# Fitting a helical minibinder to a TIM barrel domain

A site made mostly of loops, with aromatic and aliphatic side chains lying beside charged ones, poses a mixed chemical problem. A binder must cover the greasy surfaces without burying unpaired charges or pushing like charges together. Here the target was a xylose isomerase-like TIM barrel domain-containing protein from the Terrabacteria group, and the design was a 77-residue minibinder. All structures and outcomes below were computed from a model, and none was verified by experiment.

Target sequence: MIEYGRSIRWFNDYRDEIEFSSLNKFTFMQIWFMKGDLILDKVPYPKEEYVLNSNFPVIIHAVYDIDDYDKYNDELLRILKVLNHKEVIIHPVCESAPVNSKTIYTFADNIYKTNQLLKANNIKLYIENNSVIDKVNYKASDLKIVFDKNPEVELLLDIAHIDDYDHLQSILEVKFPKCIHIADKRFSEEHEHLPLGQGELDFELIFKKYLKGYEGKIIFEVVDEDEKIIKSKSIIEKIFEDK

Starting binder: MLRYFFITILILFEFMEQIEDPKFRKEFKKALKKFLIKFFRSGKPYRMSSEEFEEAVDEFLSEFGKSFDDVEEKIER

This is the structural model for those sequences.
Amino acid sequence: MIEYGRSIRWFNDYRDEIEFSSLNKFTFMQIWFMKGDLILDKVPYPKEEYVLNSNFPVIIHAVYDIDDYDKYNDELLRILKVLNHKEVIIHPVCESAPVNSKTIYTFADNIYKTNQLLKANNIKLYIENNSVIDKVNYKASDLKIVFDKNPEVELLLDIAHIDDYDHLQSILEVKFPKCIHIADKRFSEEHEHLPLGQGELDFELIFKKYLKGYEGKIIFEVVDEDEKIIKSKSIIEKIFEDK
Amino acid sequence: MLRYFFITILILFEFMEQIEDPKFRKEFKKALKKFLIKFFRSGKPYRMSSEEFEEAVDEFLSEFGKSFDDVEEKIER
């Protein structure tokens, strides 16, 4: 069972994004939470009530720097409760400090505290892997530190964050994902999110070999024109339709 | 830096909506989408300093008689 969702184009009218997603058979959208706020265009405060009343399923993608956990976990939890959400994604970044073993253990501790809070409210936590440019939660050895301390936390695998298929395999040896961000990339680039078909990733290989048996959410992180998003979805649907 | 990028894009689209000439508004929208897609695809918002980003926005806006100072006033609001 695959559930197809997409990241909104946060600069478009929220209801237009719902219409696009619904017409193209996306069953949910991903919305960004940053520094205590939902990043949505032309949505009046309180934004979470507008989202709730729109009656289209969403998942929150919280982008957290190392100091943001203490600052914004309570607001994130408040919003999740308003929306009656049972899951949330945290995308860790480390812009305010250098990444080293101390920051990796601090990150693991931050996730532990956050997961205790979320678990007490029946909310599942996904943590996203990063590309080499972010360095936090990028190396498989660092992911192992995080997931050893937090065995109940799930992996969100961003496929476009891999360096190559050996990197992908090393991540999967630590944790098999329950949620996926998908976009294309060229291997010469450290970080890219292209429409599927415009990069070099072999998605048939990825889903039929490395992620064989994957079930769950696939979230298209393709911020582009309508037709590029639609084509990206069709490429993946074809892979899962072939028996 | 990621929030700064996201909010700045919102403000640029707000500037677009204030353009009265339909042809000019369409041209601005096309250029803005191209600018945004280039940045998001390449991961530049994850790497560049705020100063480098501000310079890129200023260069984009200069074709439309605007500057980054106009954008900063909105962000600080």
């Amino acid at each position: 069972m695959i559930e197809y969702g997409r990241s909104i184009r946060w600069f478009n009218d929220y209801r237009d994004e719902i219409e696009f997603s619904s017409l193209n058979k996306f069953t949910f959208m991903q919305i960004w939470f940053m520094k205590g706020d939902l990043i949505l265009d032309k949505v009046p405060y309180p934004k979470e009530e507008y989202v709730l009343n729109s009656n289209f399923p969403v998942i929150i993608h919280a982008v957290y720097d190392i100091d943001d956990y203490d600052k914004y976990n309570d607001e994130l939890l408040r919003i999740l409760k308003v929306l009656n959400h049972k899951e949330v994604i945290i995308h860790p970044v480390c812009e305010s400090a250098p990444v080293n073993s101390k920051t990796i253990y601090t990150f693991a501790d931050n996730i532990y505290k956050t997961n205790q809070l979320l678990k007490a409210n029946n909310i599942k936590l996904y943590i996203e892997n990063n590309s080499v440019i972010d360095k936090v939660n990028y190396k498989a050895s660092d992911l192992k530190i995080v997931f050893d301390k937090n065995p109940e936390v799930e992996l969100l695998l961003d496929i476009a964050h891999i360096d190559d298929y050996d990197h992908l395999q090393s991540i999967l040896e630590v944790k098999f994902p329950k949620c996926i961000h998908i976009a294309d990339k060229r291997f010469s680039e450290e970080h890219e999110h292209l429409p599927l078909g415009q990069g070099e990733l072999d998605f048939e290989l990825i889903f039929k070999k490395y992620l064989k048996g994957y079930e769950g959410k696939i979230i298209f992180e393709v911020v582009d024109e309508d037709e590029k998003i639609i084509k990206s979805k069709s490429i993946i649907e074809k892979i899962f339709e072939d028996k | 830096m990621l929030r700064y990028f996201f909010i700045t894009i919102l403000i640029l689209f707000e500037f677009m909506e204030q353009i009265e000439d339909p042809k000019f508004r369409k041209e601005f929208k096309k250029a803005l989408k191209k600018f945004l897609i280039k940045f998001f695809r390449s991961g530049k918002p994850y790497r560049m300093s705020s100063e480098e980003f501000e310079e890129a926005v200023d260069e984009f806006l200069s074709e439309f008689g605007k500057s980054f100072d106009d954008v900063e006033e909105k962000i600080e609001r």

Each variant was made from the parent sequence, meaning the best binder up to that point.

## The binder loop and the two contact helices

The binder met the target through helix 1, helix 2 and the loop after helix 2. In that loop, R47K replaced an arginine that lay against target Ile133 and formed a salt bridge with Glu190. The calculation favored the mutation, and it entered the parent sequence. Lysine only grazed Ile133 and lacked the bridge, so the contacts did not explain the gain.

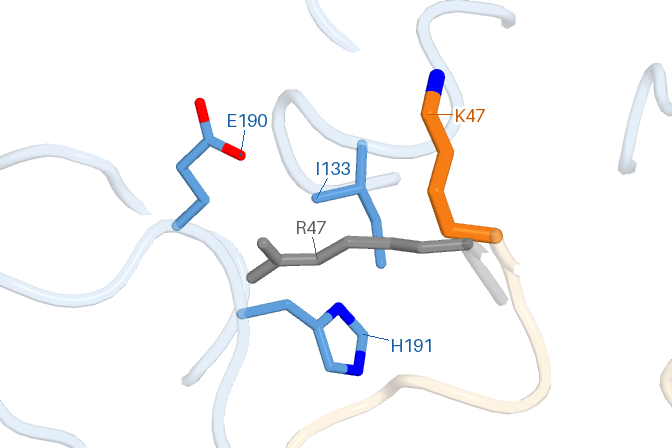
R47K, with the old side chain in gray, the new one in orange, and target Ile133, Glu190 and His191 in blue. Here and below, any dashes link polar atoms that lie close in one sampled model; the text counts only contacts that most of the models share.

R3F/L36F/F40H involved both helices. In helix 1, Arg3 had touched target Met34 and Lys35; in helix 2, Leu36 had touched target Phe11, and Phe40 target Trp10, Trp32 and Val223. This variant was expected to be a weaker binder. Phe3 kept the arginine's partners, but Phe36 found no steady contact and His40 lost Trp32. A smaller, more polar ring may have suited that hydrophobic cluster poorly.

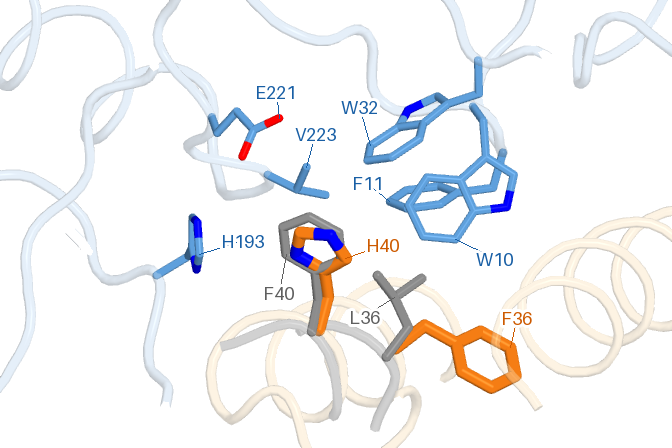
F40H and L36F near target Trp10, Phe11, Trp32 and Val223.

L2I/F40H/R41K combined the same histidine with mutations at Leu2, which rested on target Met34 and Val63, and Arg41, which met target His193, Leu194 and Asp224. Binding was predicted to weaken greatly. Lys41 preserved the arginine's interactions, whereas Ile2 traded its packing for a backbone hydrogen bond to target Glu95, and His40 lost both tryptophans. Reduced hydrophobic contact was the likely cost.

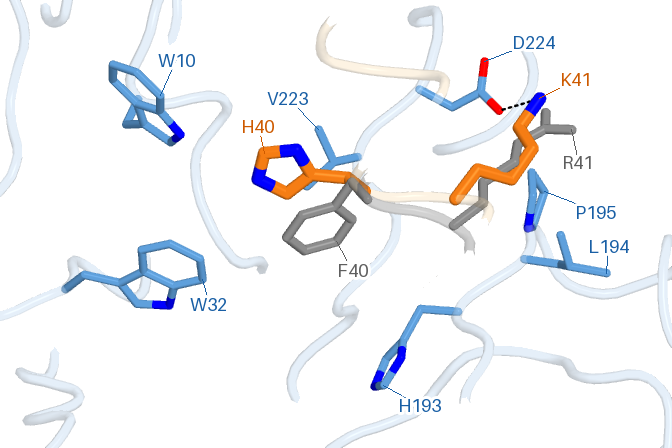
R41K and F40H with target Trp10, Trp32, His193, Val223 and Asp224.

R3L/F6S/L36I revisited binder positions 3 and 36 and removed the ring of Phe6, which reached from helix 1 to target Trp10, Trp32, Met34 and Ile39. The calculation disfavored it. Leu3 and Ile36 kept their predecessors' partners, but Ser6 retained only Trp10, including the backbone hydrogen bond. Serine probably left a hydrophobic space unfilled.

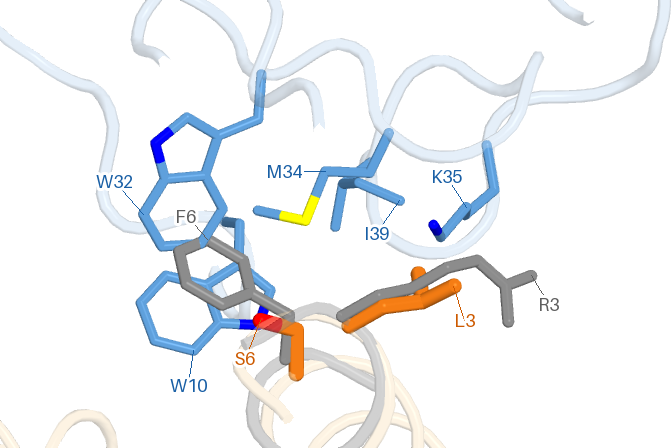
F6S and R3L beside target Trp10, Trp32, Met34, Lys35 and Ile39.

In L2F/I7V/L36N, the original side chains had touched target Met34 and Val63 (Leu2), Ile39 (Ile7) and Phe11 (Leu36). A much weaker binder was expected. The model could not place this variant reliably, so crowding at position 2 and a polar amide beside Phe11 remained only possible explanations.

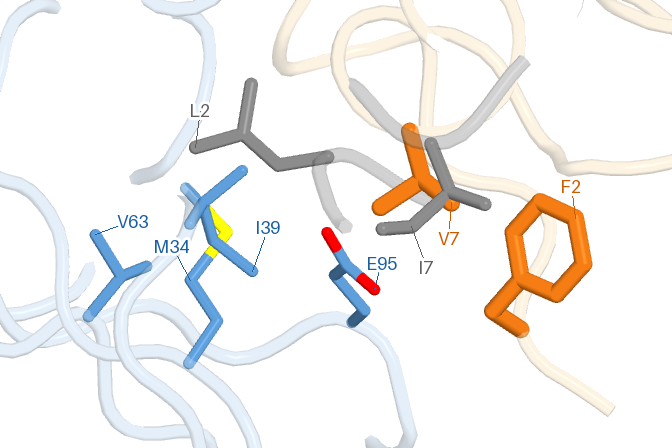
L2F and I7V laid onto the parent's pose, with target Met34, Ile39, Val63 and Glu95.

## Helix 2 and the target loop around Asp224

I37M changed a single helix 2 residue that leaned on target Asp224. It was predicted to weaken binding. Methionine kept that contact and also reached target Phe11, so the contacts offered no clear reason for the loss. Touching more of a target need not improve a design.

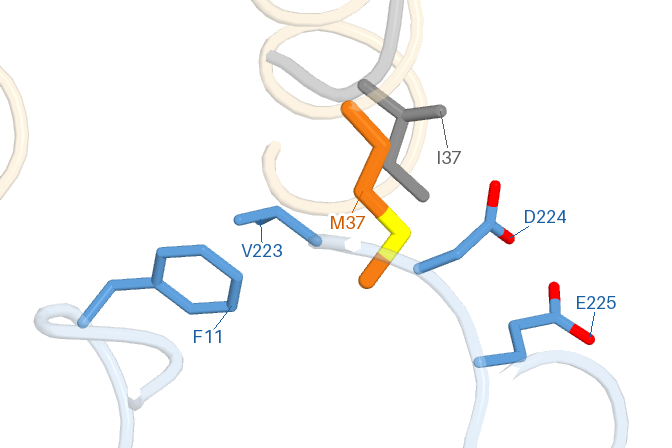
I37M with target Phe11, Val223, Asp224 and Glu225.

R3F/L36F/R41K regrouped earlier mutations, at residues that had touched target Met34 and Lys35 (Arg3), Phe11 (Leu36), and His193, Leu194 and Asp224 (Arg41). Strongly favored by the calculation, it became the parent sequence. Phe3 extended to target Ile39, while Phe36 merely brushed Trp10. Lys41 kept the backbone hydrogen bond to His193 and the salt bridge to Asp224, without the arginine's close approach to target Lys228. Broader packing and less repulsion may both have helped, although no mutation was isolated. Each had appeared earlier alongside F40H, which cast further suspicion on that histidine.

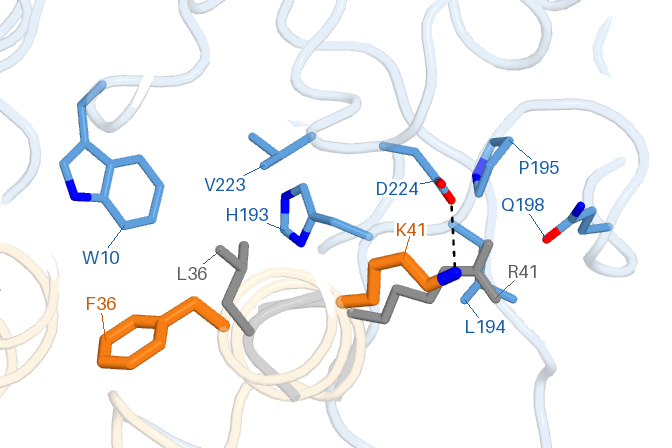
R41K and L36F with target Trp10, His193, Leu194 and Asp224.

F40H/Y46W/L61A altered Phe40 in its hydrophobic cluster, loop residue Tyr46 against target His91, Ile133 and His191, and Leu61 in helix 3, which had no lasting target contact. The calculation strongly disfavored the variant. No dependable binding geometry emerged to explain this, though it agreed with the other His40 results.

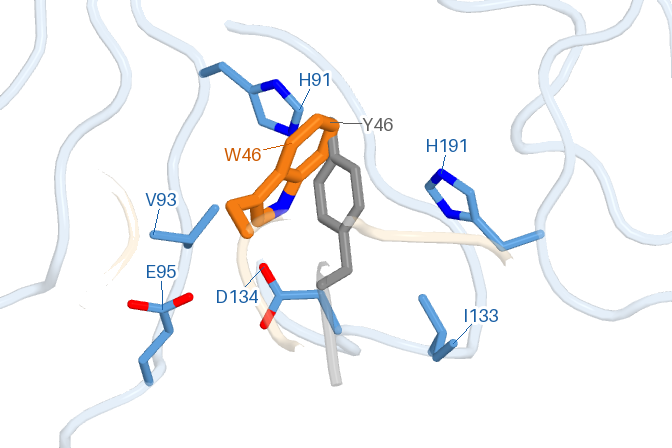
Y46W laid onto the parent's pose, with target His91, Ile133, Asp134 and His191.

Next came I9A/I37M/P45M. Ile9 in helix 1 had covered target Trp10 and Phe11, Ile37 by now touched target Phe11, Val223 and Asp224, and loop residue Pro45 had no steady partner. The variant was expected to be a stronger binder, and all three mutations were carried forward. Ala9 kept only Trp10, Met37 added target Glu225, and Met45 made no stable contact. Since I37M alone had been disfavored in an earlier parent, either its surroundings mattered or the other mutations supplied the gain.

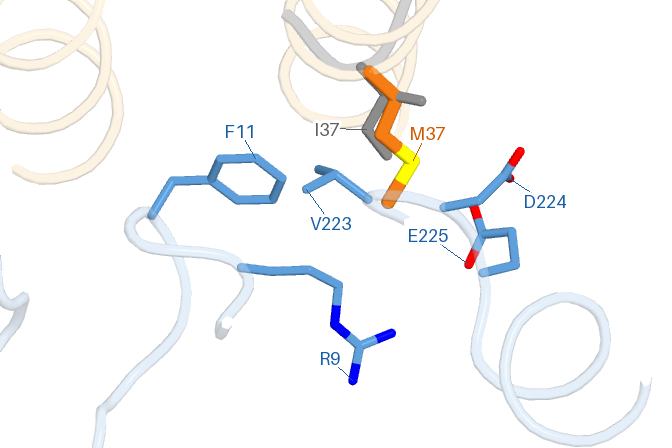
I37M among target Arg9, Phe11, Val223, Asp224 and Glu225.

## The target's tryptophans and their charged surroundings

F40L/K41R/Y46W replaced the binder's ring on target Trp10, Trp32 and Val223, its lysine paired with Asp224, and its tyrosine on Ile133 and His191. Weaker binding was predicted. Arg41 held the salt bridge, Trp46 exchanged His191 for target His91 and Asp134, and Leu40 no longer reached Trp32. That last loss echoed His40 and was a plausible cause.

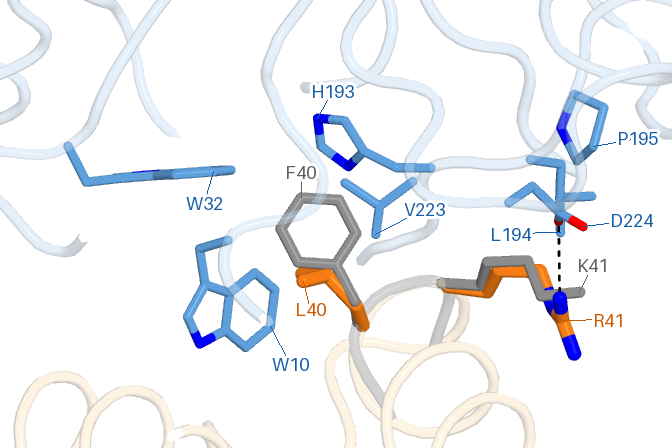
K41R and F40L near target Trp10, Trp32, His193, Val223 and Asp224.

F5I/F6L/E14R lay entirely in helix 1, where Phe5 touched target Trp10, Phe6 sat among Trp10, Trp32, Met34 and Ile39, and Glu14 had no regular partner. It was disfavored by the calculation. Ile5 let go of Trp10, Leu6 lost Met34, and Arg14 gained nothing. The smaller aliphatic groups apparently covered this surface less well than the rings.

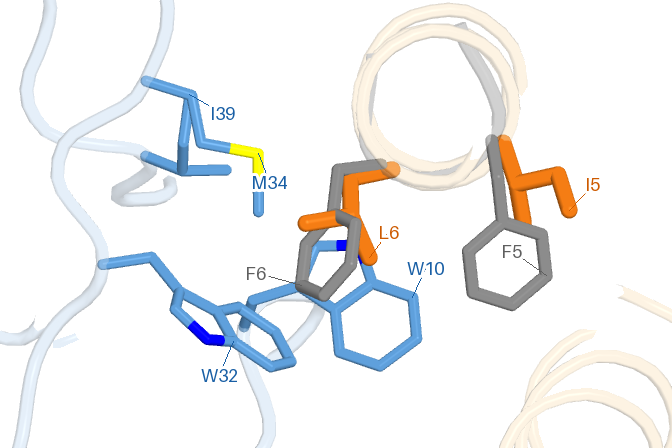
F6L and F5I against target Trp10, Trp32, Met34 and Ile39.

F40Y/K41R/K47D added a hydroxyl to the ring beside the target's tryptophans, restored the arginine facing Asp224, and reversed the charge of Lys47, which in this parent touched target Ile133 and paired with Glu190. Predicted binding was about the same, and the parent sequence stayed. Tyr40 swapped target Trp10 for His193 but kept Trp32 and Val223, suggesting that a large ring reaching Trp32 sufficed. Arg41 kept its salt bridge, while Asp47 lost the one to Glu190.

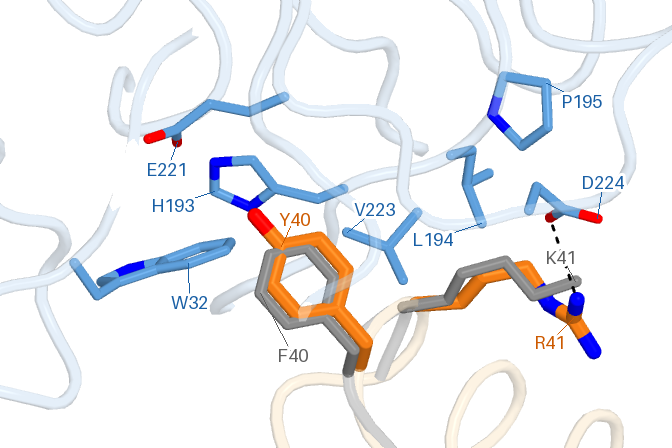
K41R and F40Y with target Trp32, His193, Val223 and Asp224.

F3H/K41E/G43H changed Phe3 on target Met34, Lys35 and Ile39, Lys41 opposite Asp224, and a loop glycine that skimmed target Ile133 and His191. These mutations were predicted to weaken binding. His43 settled against target His191 and His193, but His3 lost Ile39 and Glu41 put a negative charge beside Asp224. Repulsion and lost packing probably outweighed the additions.

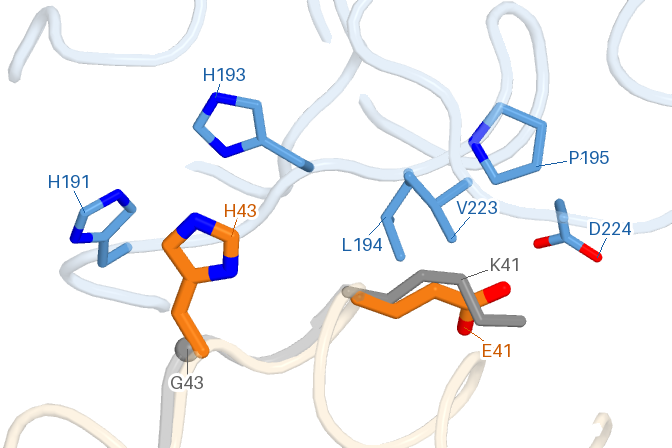
K41E and G43H near target His193, Leu194 and Asp224.

F13I/E17W/K41S mutated helix 1 residues lying on target Phe11 and Lys42, respectively, along with the lysine bridged to Asp224. The calculation showed no clear preference, so the parent sequence was retained. Ile13 made only glancing contacts, Trp17 stayed on Lys42, and Ser41 kept just the backbone hydrogen bond to target His193. The salt bridge thus seemed dispensable, unless another mutation compensated.

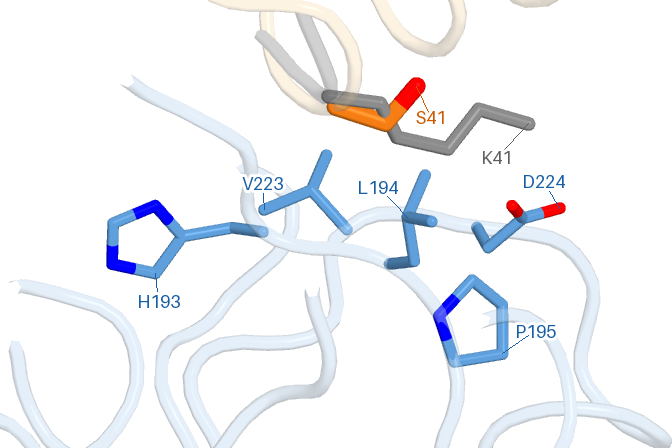
K41S with target His193, Leu194, Pro195 and Asp224.

F3L/F13L/F40M removed three binder rings, which had touched target Met34, Lys35 and Ile39 (Phe3), Phe11 (Phe13), and Trp10, Trp32 and Val223 (Phe40). The result was expected to be a weaker binder. Leu13 held Phe11 and added target Asp41, but Leu3 lost Ile39 and Met40 lost Trp32. Hydrophobicity alone seemed a poor substitute for aromatic shape.

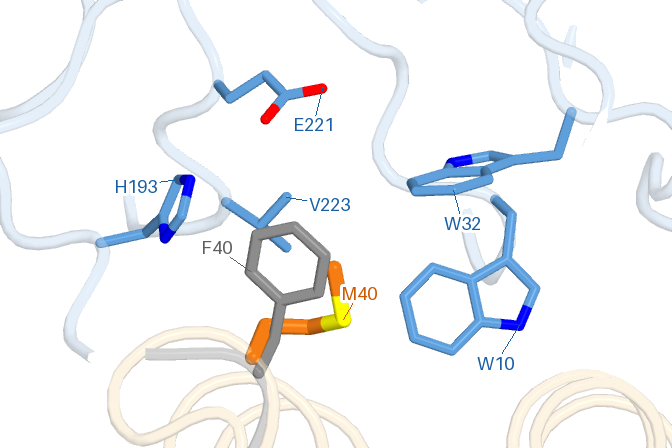
F40M among target Trp10, Trp32, His193 and Val223.

## The flanks at target Phe11 and Ile133

M37F replaced the methionine spanning target Phe11, Val223, Asp224 and Glu225. Predicted binding hardly changed, and methionine was kept. Phenylalanine reached the same partners, suggesting that either large hydrophobic side chain could serve here.

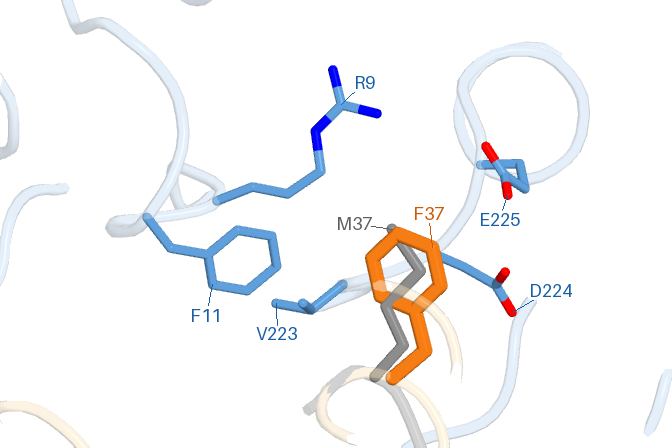
M37F beside target Phe11, Val223, Asp224 and Glu225.

F40Q/S42Y/Y46W changed Phe40 at the target's tryptophans, Ser42 of helix 2, which scarcely reached target His191, and Tyr46 on Ile133 and His191. The calculation disfavored the combination. Tyr42 found target Leu194, and Trp46 spread onto target His91, Val93 and Asp134 while hydrogen bonding to His191. Gln40 hydrogen bonded to Trp10 but lost Trp32. The new contacts probably could not repay the loss of the central ring.

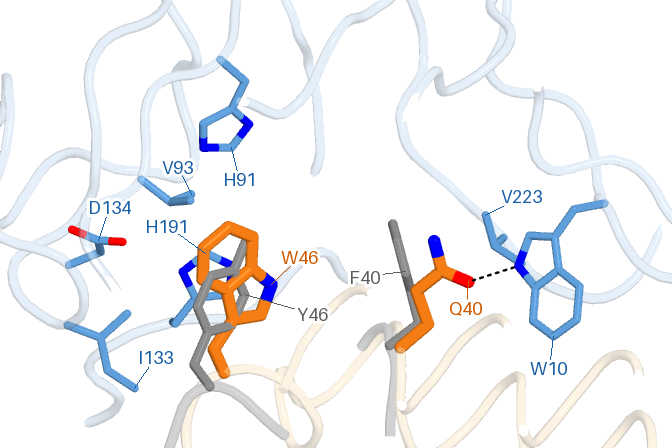
Y46W and F40Q with target Trp10, His91, Ile133, His191 and Val223.

M1H/F13W/K47N altered the binder's first residue, whose backbone bonded to target Glu95, together with Phe13 on target Phe11 and Lys47 on Ile133 and Glu190. It was predicted to weaken binding sharply. His1 added packing against Glu95 and Trp13 a hydrogen bond to the Phe11 backbone. However, Asn47 lacked the salt bridge, and binder Lys33 parted from target Phe11 and Asn12. Each loss had been tolerated separately, so the contacts did not readily explain so large a drop.

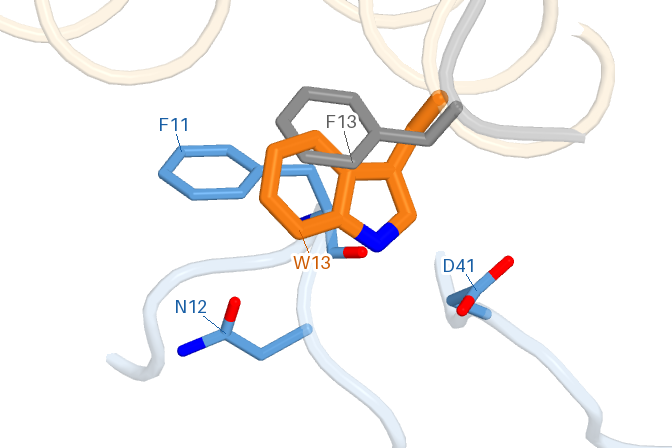
F13W with target Phe11, Asn12 and Asp41.

## What this target wants from a binder

The best design was the one produced by I9A/I37M/P45M. It carried R3F/I9A/L36F/I37M/R41K/P45M/R47K relative to the start and was expected to be a far stronger binder.

Final sequence: MLFYFFITALILFEFMEQIEDPKFRKEFKKALKKFFMKFFKSGKMYKMSSEEFEEAVDEFLSEFGKSFDDVEEKIER

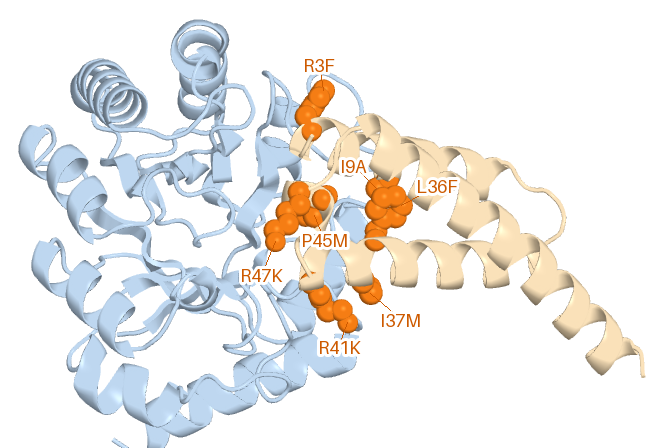
The whole final complex, with the target in pale blue, the binder in pale orange, and side chains that differ from the start as orange spheres.

The predictions favored an aromatic core against target Trp10 and Trp32, supplied by binder Phe5, Phe6 and Phe40, with tyrosine tolerated at 40. Around it, they favored Phe3 reaching target Met34 and Ile39 and, in the final background, methionine or phenylalanine at 37. Binder position 41 kept its backbone hydrogen bond to target His193 with every side chain tried; lysine suited the neighboring Asp224, though arginine and serine were tolerated in combinations. In the binder loop, Tyr46 and Lys47 remained the preferred partners for target Ile133.

The calculations disfavored variants with smaller or nonaromatic residues at binder positions 6 and 40, an acid at 41, or tryptophan at 46. Those mutations always came with others, so the individual lessons remained inferences. Overall, the predictions favored keeping the target's tryptophans covered over adding contacts at the edges of the site.